Researcher: The target is a RelE/ParE family toxin from a type II toxin-antitoxin system of Bacteroidota: MSYTLNVQPEAEEDAALIFDELEEMTPGLGQRFLDALDDLYGYIEQFPFGFQKRYKDYRHGYLRRFPYRVVYLVEGDAIYVYQVRHTRRIEDPEFGP

The starting binder is a nanobody, numbered sequentially along its chain: AVQLQASGGGFVQPGGSLRLSCAASGFTVDYYRTGWFRQAPGKEREFVSAIGRRDGGLYYADSVKGRFTISRDNSKNTVYLQMNSLRAEDTATYYCAASLVGLRRPEINYHYWGQGTQVTVSS

Where does it sit?

Modeller: Across the target's helices and a neighbouring strand. Binder Leu100 and Val101 cover hydrophobic helical residues, Arg53 pairs with acidic ones, and Asn109 and His111 hydrogen-bond to the strand's backbone. All structures and outcomes here are computed predictions, untested by experiment.

Researcher: What does N109D in CDR3 do?

Modeller: It is predicted to diminish binding sharply. Asn109 hydrogen-bonds to the backbone of target Leu5 and Val7, whereas the mutant has no reliable placement. Aspartate's side chain cannot donate a hydrogen bond, which may spoil that pairing.

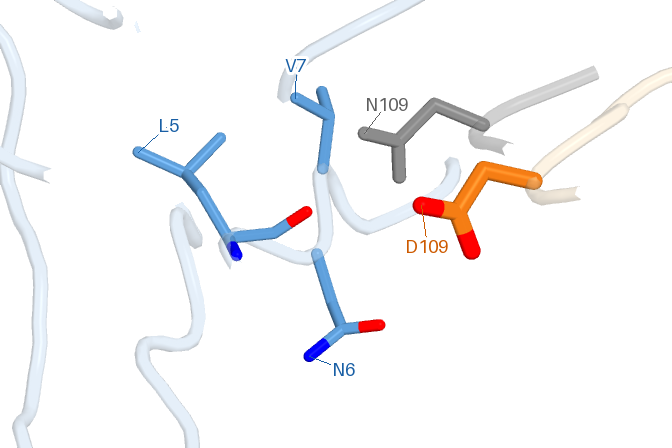
N109D beside target Leu5, Asn6 and Val7, with the old side chain gray, the new one orange and target residues blue. The close-ups each come from a single predicted structure, whose polar contacts are dashed; the discussion ignores those that don't recur across predictions.

Researcher: And L100K, in the same loop?

Modeller: Predicted affinity is far lower. Leucine rests against target Glu12, Ala15, Ala16 and Leu34. The mutant's position is uncertain, but burying a charge in this mostly nonpolar patch is probably costly.

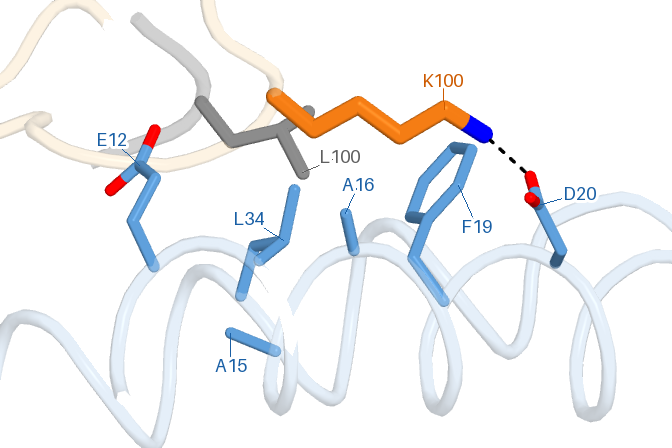
L100K with target Glu12, Ala15, Ala16 and Leu34.

Researcher: What about S99H next door?

Modeller: A large predicted loss. Serine only grazes target Glu12, yet histidine leaves no dependable complex. The loop may lack room for a ring.

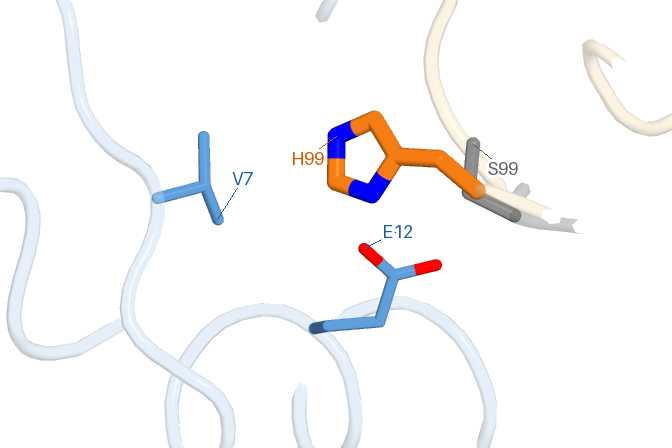
S99H near target Val7 and Glu12.

Researcher: Suppose S99A comes with N109W?

Modeller: Computed binding goes down steeply, and the binder cannot be placed reliably. Tryptophan removes the amide that pairs with the target strand, a plausible cause, though alanine may contribute too.

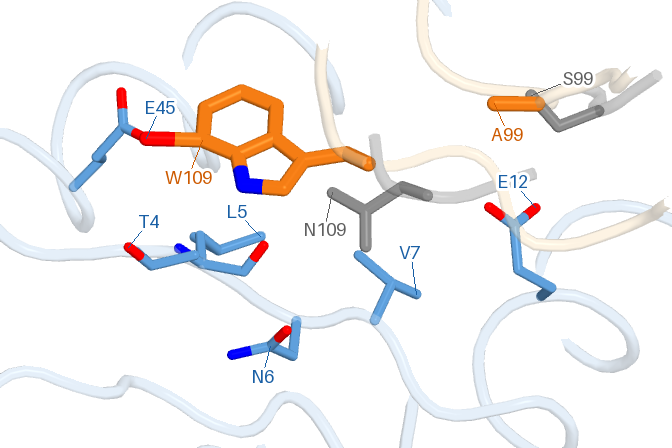
S99A and N109W with target Leu5, Asn6, Val7 and Glu12.

Researcher: How about V29S in CDR1 with L103R in CDR3?

Modeller: The pair is predicted to boost binding and becomes the working design. Position 103 trades contact with target Tyr41 for salt bridges to Asp38 and Asp39 and a backbone hydrogen bond to Asp38. Binder Val101 also reaches target Leu34. Charge pairing may help, but V29S could matter too, although neither residue there holds a lasting contact.

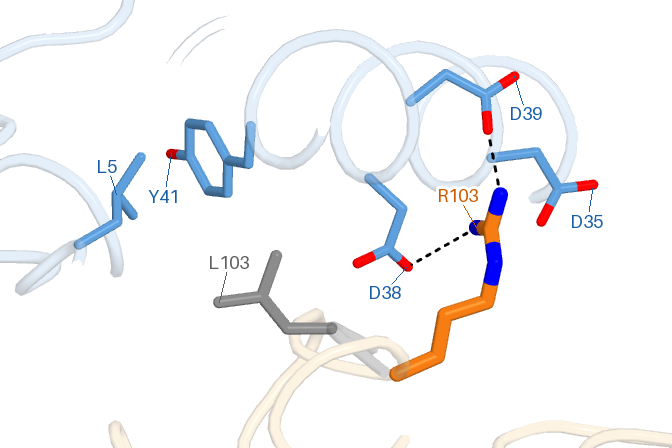
L103R with target Asp38, Asp39 and Tyr41.

Researcher: What does L100W do on that background?

Modeller: The modelled interaction gets weaker. Tryptophan reaches target Phe19 but leaves Ala15, while binder Arg53 and Arg103 lose hydrogen bonds to target Gln31 and Asp38, respectively. The bulky ring seems to unsettle its surroundings.

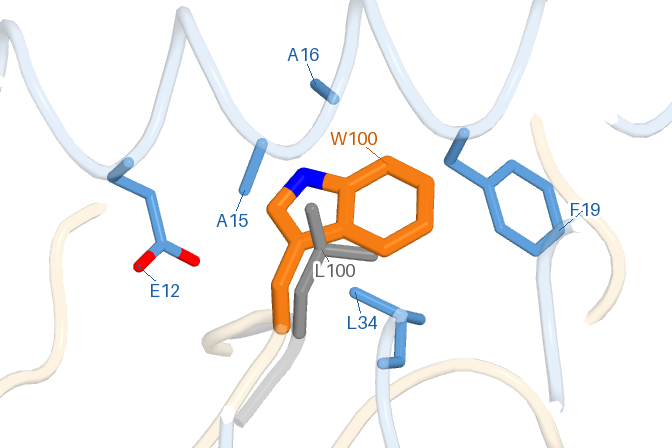
L100W with target Ala15, Ala16, Phe19 and Leu34.

Researcher: And R103G?

Modeller: Predicted affinity is higher, so this becomes the working design. Glycine gives up arginine's salt bridges and only skims target Tyr41 and Glu45. However, binder Arg104 gains a backbone hydrogen bond to target Glu45, and binder Arg105 switches from that glutamate to target Thr4. Glycine's flexibility may let the loop settle differently.

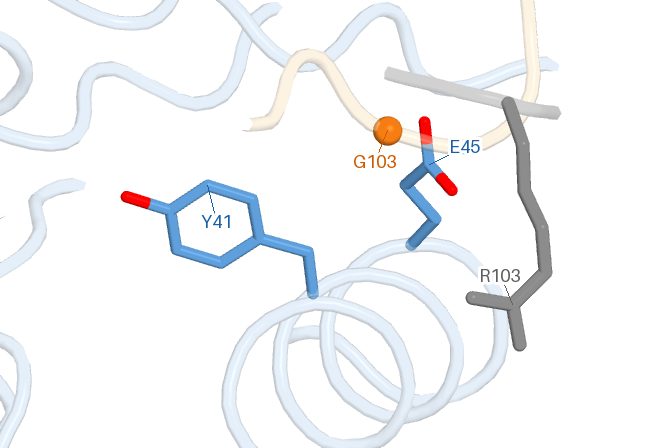
R103G near target Tyr41 and Glu45, with the old binder laid onto the new pose.

Researcher: What of V101Y with R104T, both in CDR3?

Modeller: Computed binding goes down. Valine nestles among target Leu34, Leu37, Asp38 and Tyr41; tyrosine keeps only Tyr41 of those and adds Val7. Threonine loses arginine's contacts with target Gly42 and Glu45. Either mutation could be responsible.

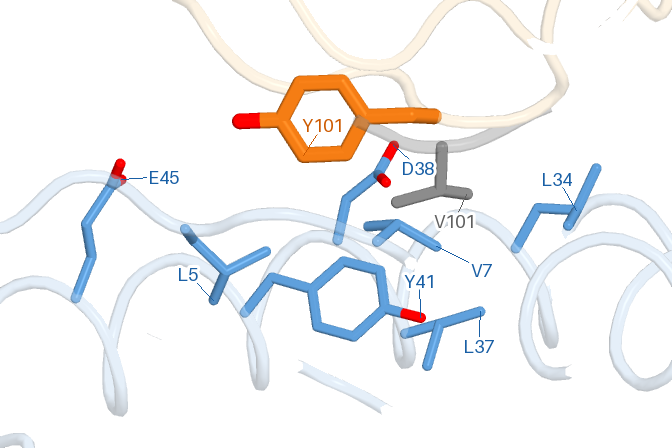
V101Y with target Val7, Leu34, Leu37 and Tyr41.

Researcher: And G103V with N109Q?

Modeller: The modelled interaction gets much weaker. Glutamine keeps the hydrogen bonds to the target strand but no longer packs against its Val7. Valine merely brushes target Leu5, and the hydrogen bonds to target Glu45 and Thr4 disappear. A stiffer loop or a longer amide might distort the fit.

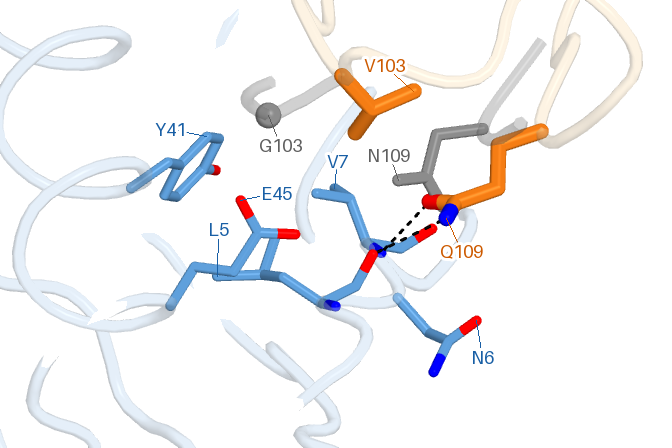
G103V and N109Q with target Leu5, Asn6, Val7 and Glu45.

Researcher: What about G103M and N109R instead?

Modeller: A large predicted loss, with no trustworthy arrangement to inspect. Long side chains replace both the flexible glycine and the strand-pairing asparagine, and their effects cannot be separated.

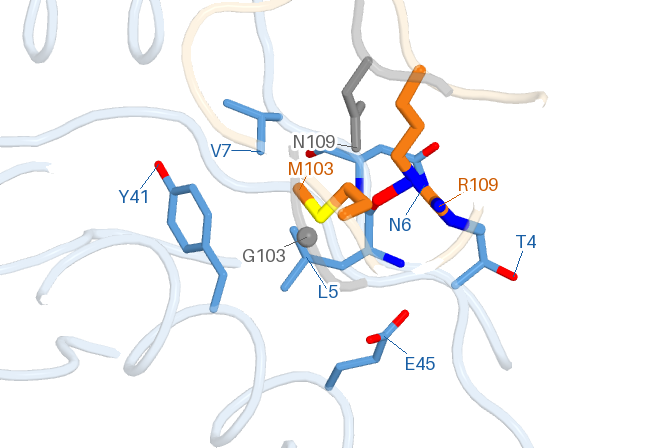
G103M and N109R with target Leu5, Val7, Tyr41 and Glu45.

Researcher: What does R53D do in CDR2?

Modeller: Predicted affinity is much lower. Arg53 forms salt bridges with target Asp35 and Asp38. The mutant's placement is unresolved, but those acids would probably repel another aspartate.

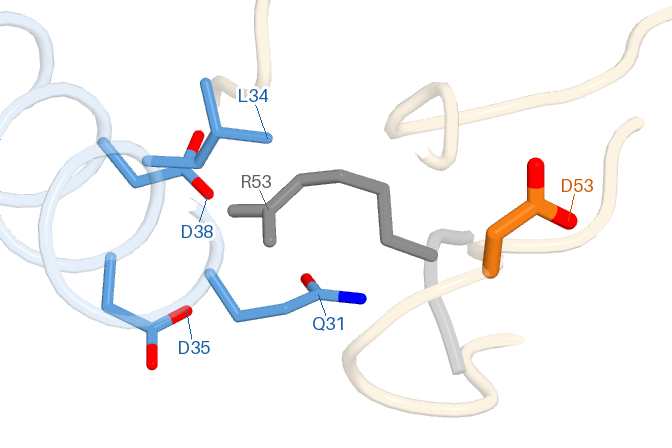
R53D near target Leu34, Asp35 and Asp38, with the mutant laid onto the earlier design's pose.

Researcher: And neighbouring R54E, together with L100I?

Modeller: Computed binding is essentially unchanged, so the working design stays. Glutamate lies against target Gln31 as arginine does, while isoleucine keeps leucine's contacts and adds target Phe19. Both mutations may be tolerated, or their effects may cancel.

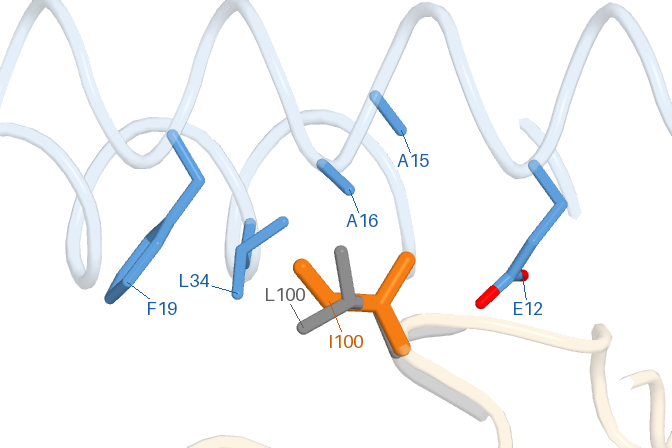
L100I with target Glu12, Ala15, Ala16, Phe19 and Leu34.

Researcher: How does R104S fare?

Modeller: It brings a predicted gain and joins the working design. Serine sheds arginine's packing against target Gly42 and Glu45, but keeps the backbone hydrogen bond to Glu45 and adds one from its side chain. A small hydroxyl group seems well placed for that carboxylate, although threonine, alongside V101Y, makes no such bond.

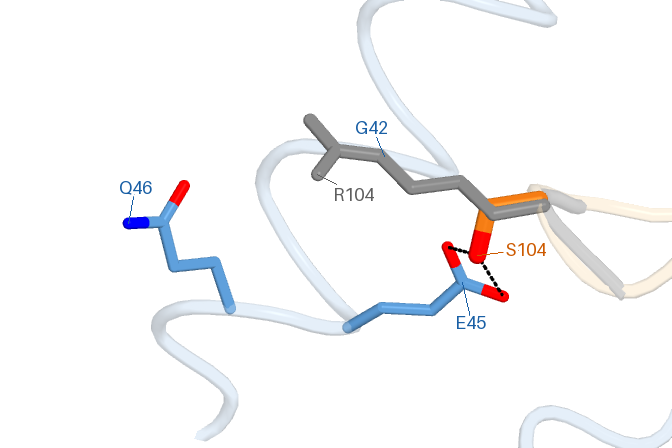
R104S with target Gly42, Glu45 and Gln46.

Researcher: What about V101L with G102L?

Modeller: Together they are predicted to diminish binding greatly. Like tyrosine, Leu101 touches target Val7 and Tyr41 but abandons Leu34, Leu37 and Asp38. Leu102 retains only a glancing contact with target Asp38. This stretch of CDR3 may be too tight for larger residues.

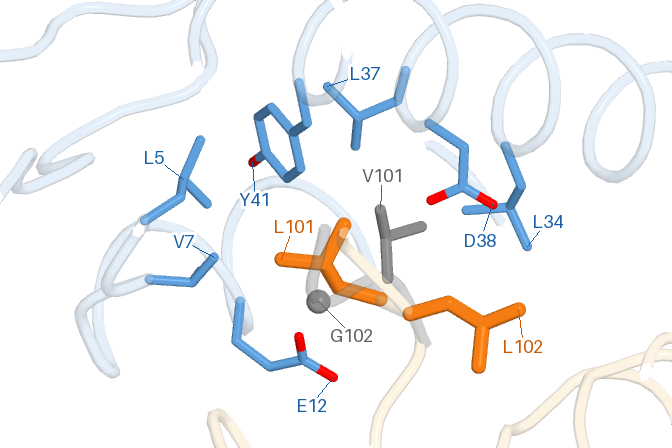
V101L and G102L with target Val7, Leu34, Leu37, Asp38 and Tyr41.

Researcher: And I108T, further along CDR3?

Modeller: Predicted affinity is lower. Both residues only graze target Thr4 and Leu5, so direct contacts don't explain it. Elsewhere, new hydrogen bonds appear, but binder Arg54 loses a salt bridge to target Asp35, and binder Asn109 its packing against target Asn6.

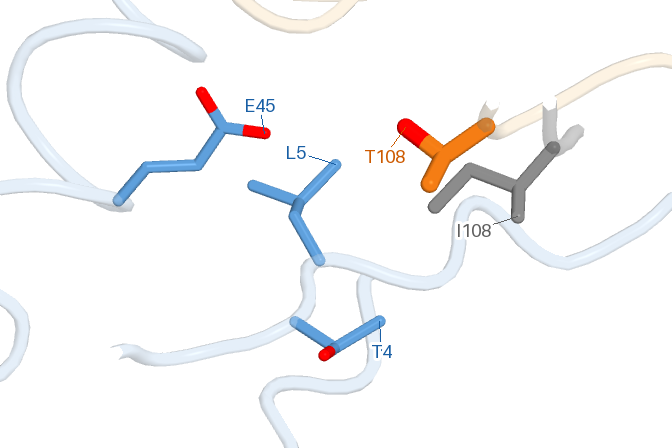
I108T near target Thr4 and Leu5.

Researcher: What happens with R53V and V101F?

Modeller: Computed binding goes down sharply, and the binder sits differently. Val53 makes none of arginine's contacts, while Phe101 moves onto target Ala15, Ala16 and Leu34, the patch binder Leu100 normally covers. Lost charge pairing and added bulk could both contribute.

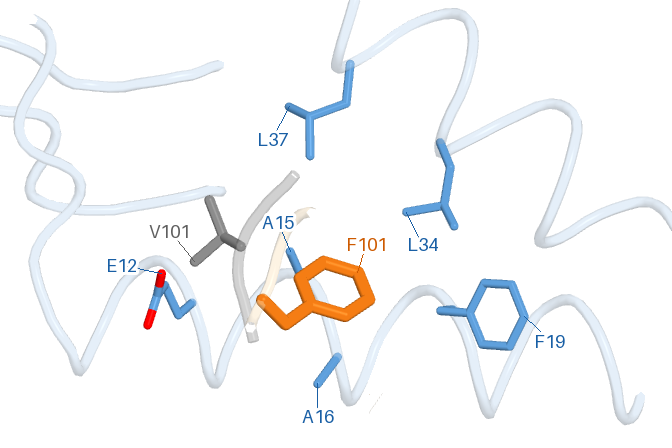
V101F with target Ala15, Ala16 and Leu34, with the old binder laid onto the new pose.

Researcher: And R53K with Y112F, at the end of CDR3?

Modeller: A large predicted loss. Lysine keeps the salt bridge to target Asp38 but loses Asp35 and Leu34, while phenylalanine meets target Glu12 just as tyrosine does. That suggests arginine's broad guanidinium group matters beyond its charge, though Y112F may share the cost.

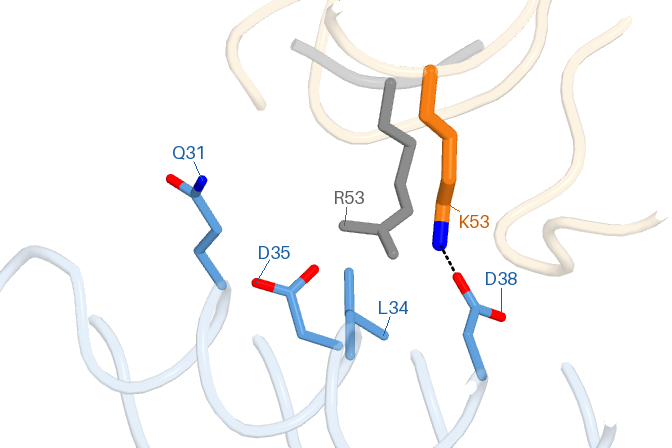
R53K with target Leu34, Asp35 and Asp38.

Researcher: What does L100I do alone?

Modeller: The modelled interaction gets weaker. Isoleucine keeps the backbone hydrogen bond to target Glu12 and gains packing there and at Phe19, but loses Ala15. Its branching may suit the patch less well. The earlier neutral mutant also differs at binder positions 54 and 104, so context may matter.

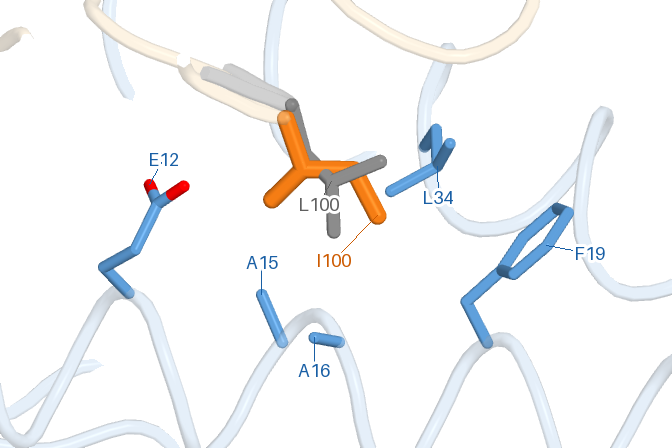
L100I with target Glu12, Ala15, Ala16 and Phe19.

Researcher: And G102N?

Modeller: Predicted affinity is far lower. Glycine lightly touches target Leu5, Val7, Asp38 and Tyr41. Asparagine gains a backbone hydrogen bond to that aspartate, but binder Val101 leaves target Leu34, and binder Ser104 loses its backbone bond to target Glu45. A side chain here probably reshapes the loop.

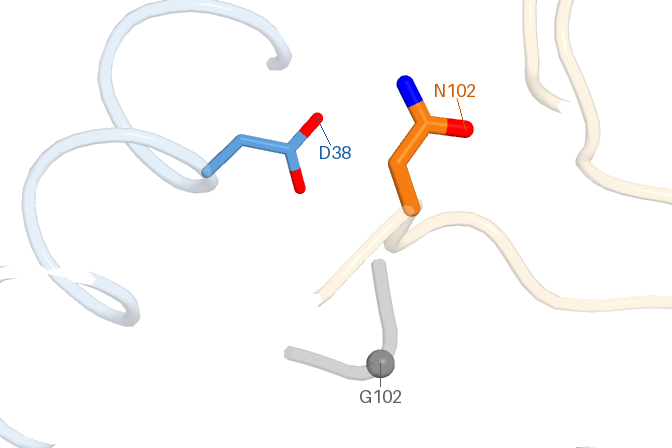
G102N beside target Asp38, with the old binder laid onto the new pose.

Researcher: Which design comes out best overall?

Modeller: The one carrying V29S, L103G and R104S relative to the start. Its predicted affinity is far higher, and its interface is modelled with confidence: AVQLQASGGGFVQPGGSLRLSCAASGFTSDYYRTGWFRQAPGKEREFVSAIGRRDGGLYYADSVKGRFTISRDNSKNTVYLQMNSLRAEDTATYYCAASLVGGSRPEINYHYWGQGTQVTVSS

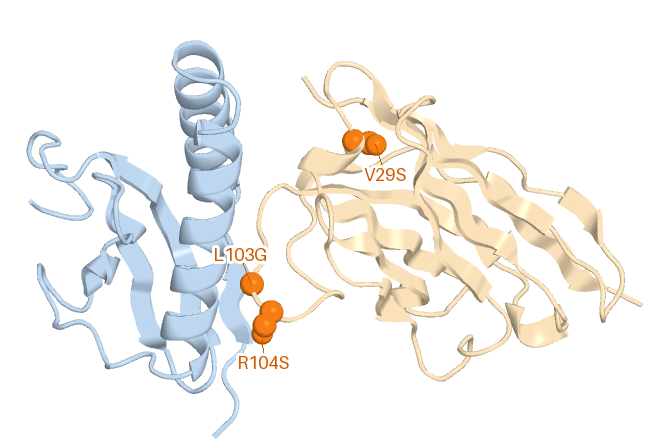
The final complex, with the target pale blue, the binder pale orange and side chains that differ from the start as orange spheres.

Researcher: So what does this target want from a binder?

Modeller: The predictions favor arginine at binder position 53, spanning target Asp35 and Asp38, and modest hydrophobic side chains on the helices: Leu100 against target Ala15, Ala16 and Leu34, and Val101 against target Leu34, Leu37 and Tyr41. They favor glycines at 102 and 103, apparently for loop shape, then Ser104 to hydrogen-bond with target Glu45. Along the target strand, they favor keeping Ile108 and the neutral amide of Asn109. Binder His111 also pairs with that backbone, though no mutant tests it.

They disfavor acids at binder positions 53 and 109, lysine or tryptophan at 100, and added bulk at 99 and 102. Larger residues at 101 and 109 also look unfavorable, though they appear only in paired mutations. Throughout, an extra contact seems worth little if it disturbs the rest of CDR3.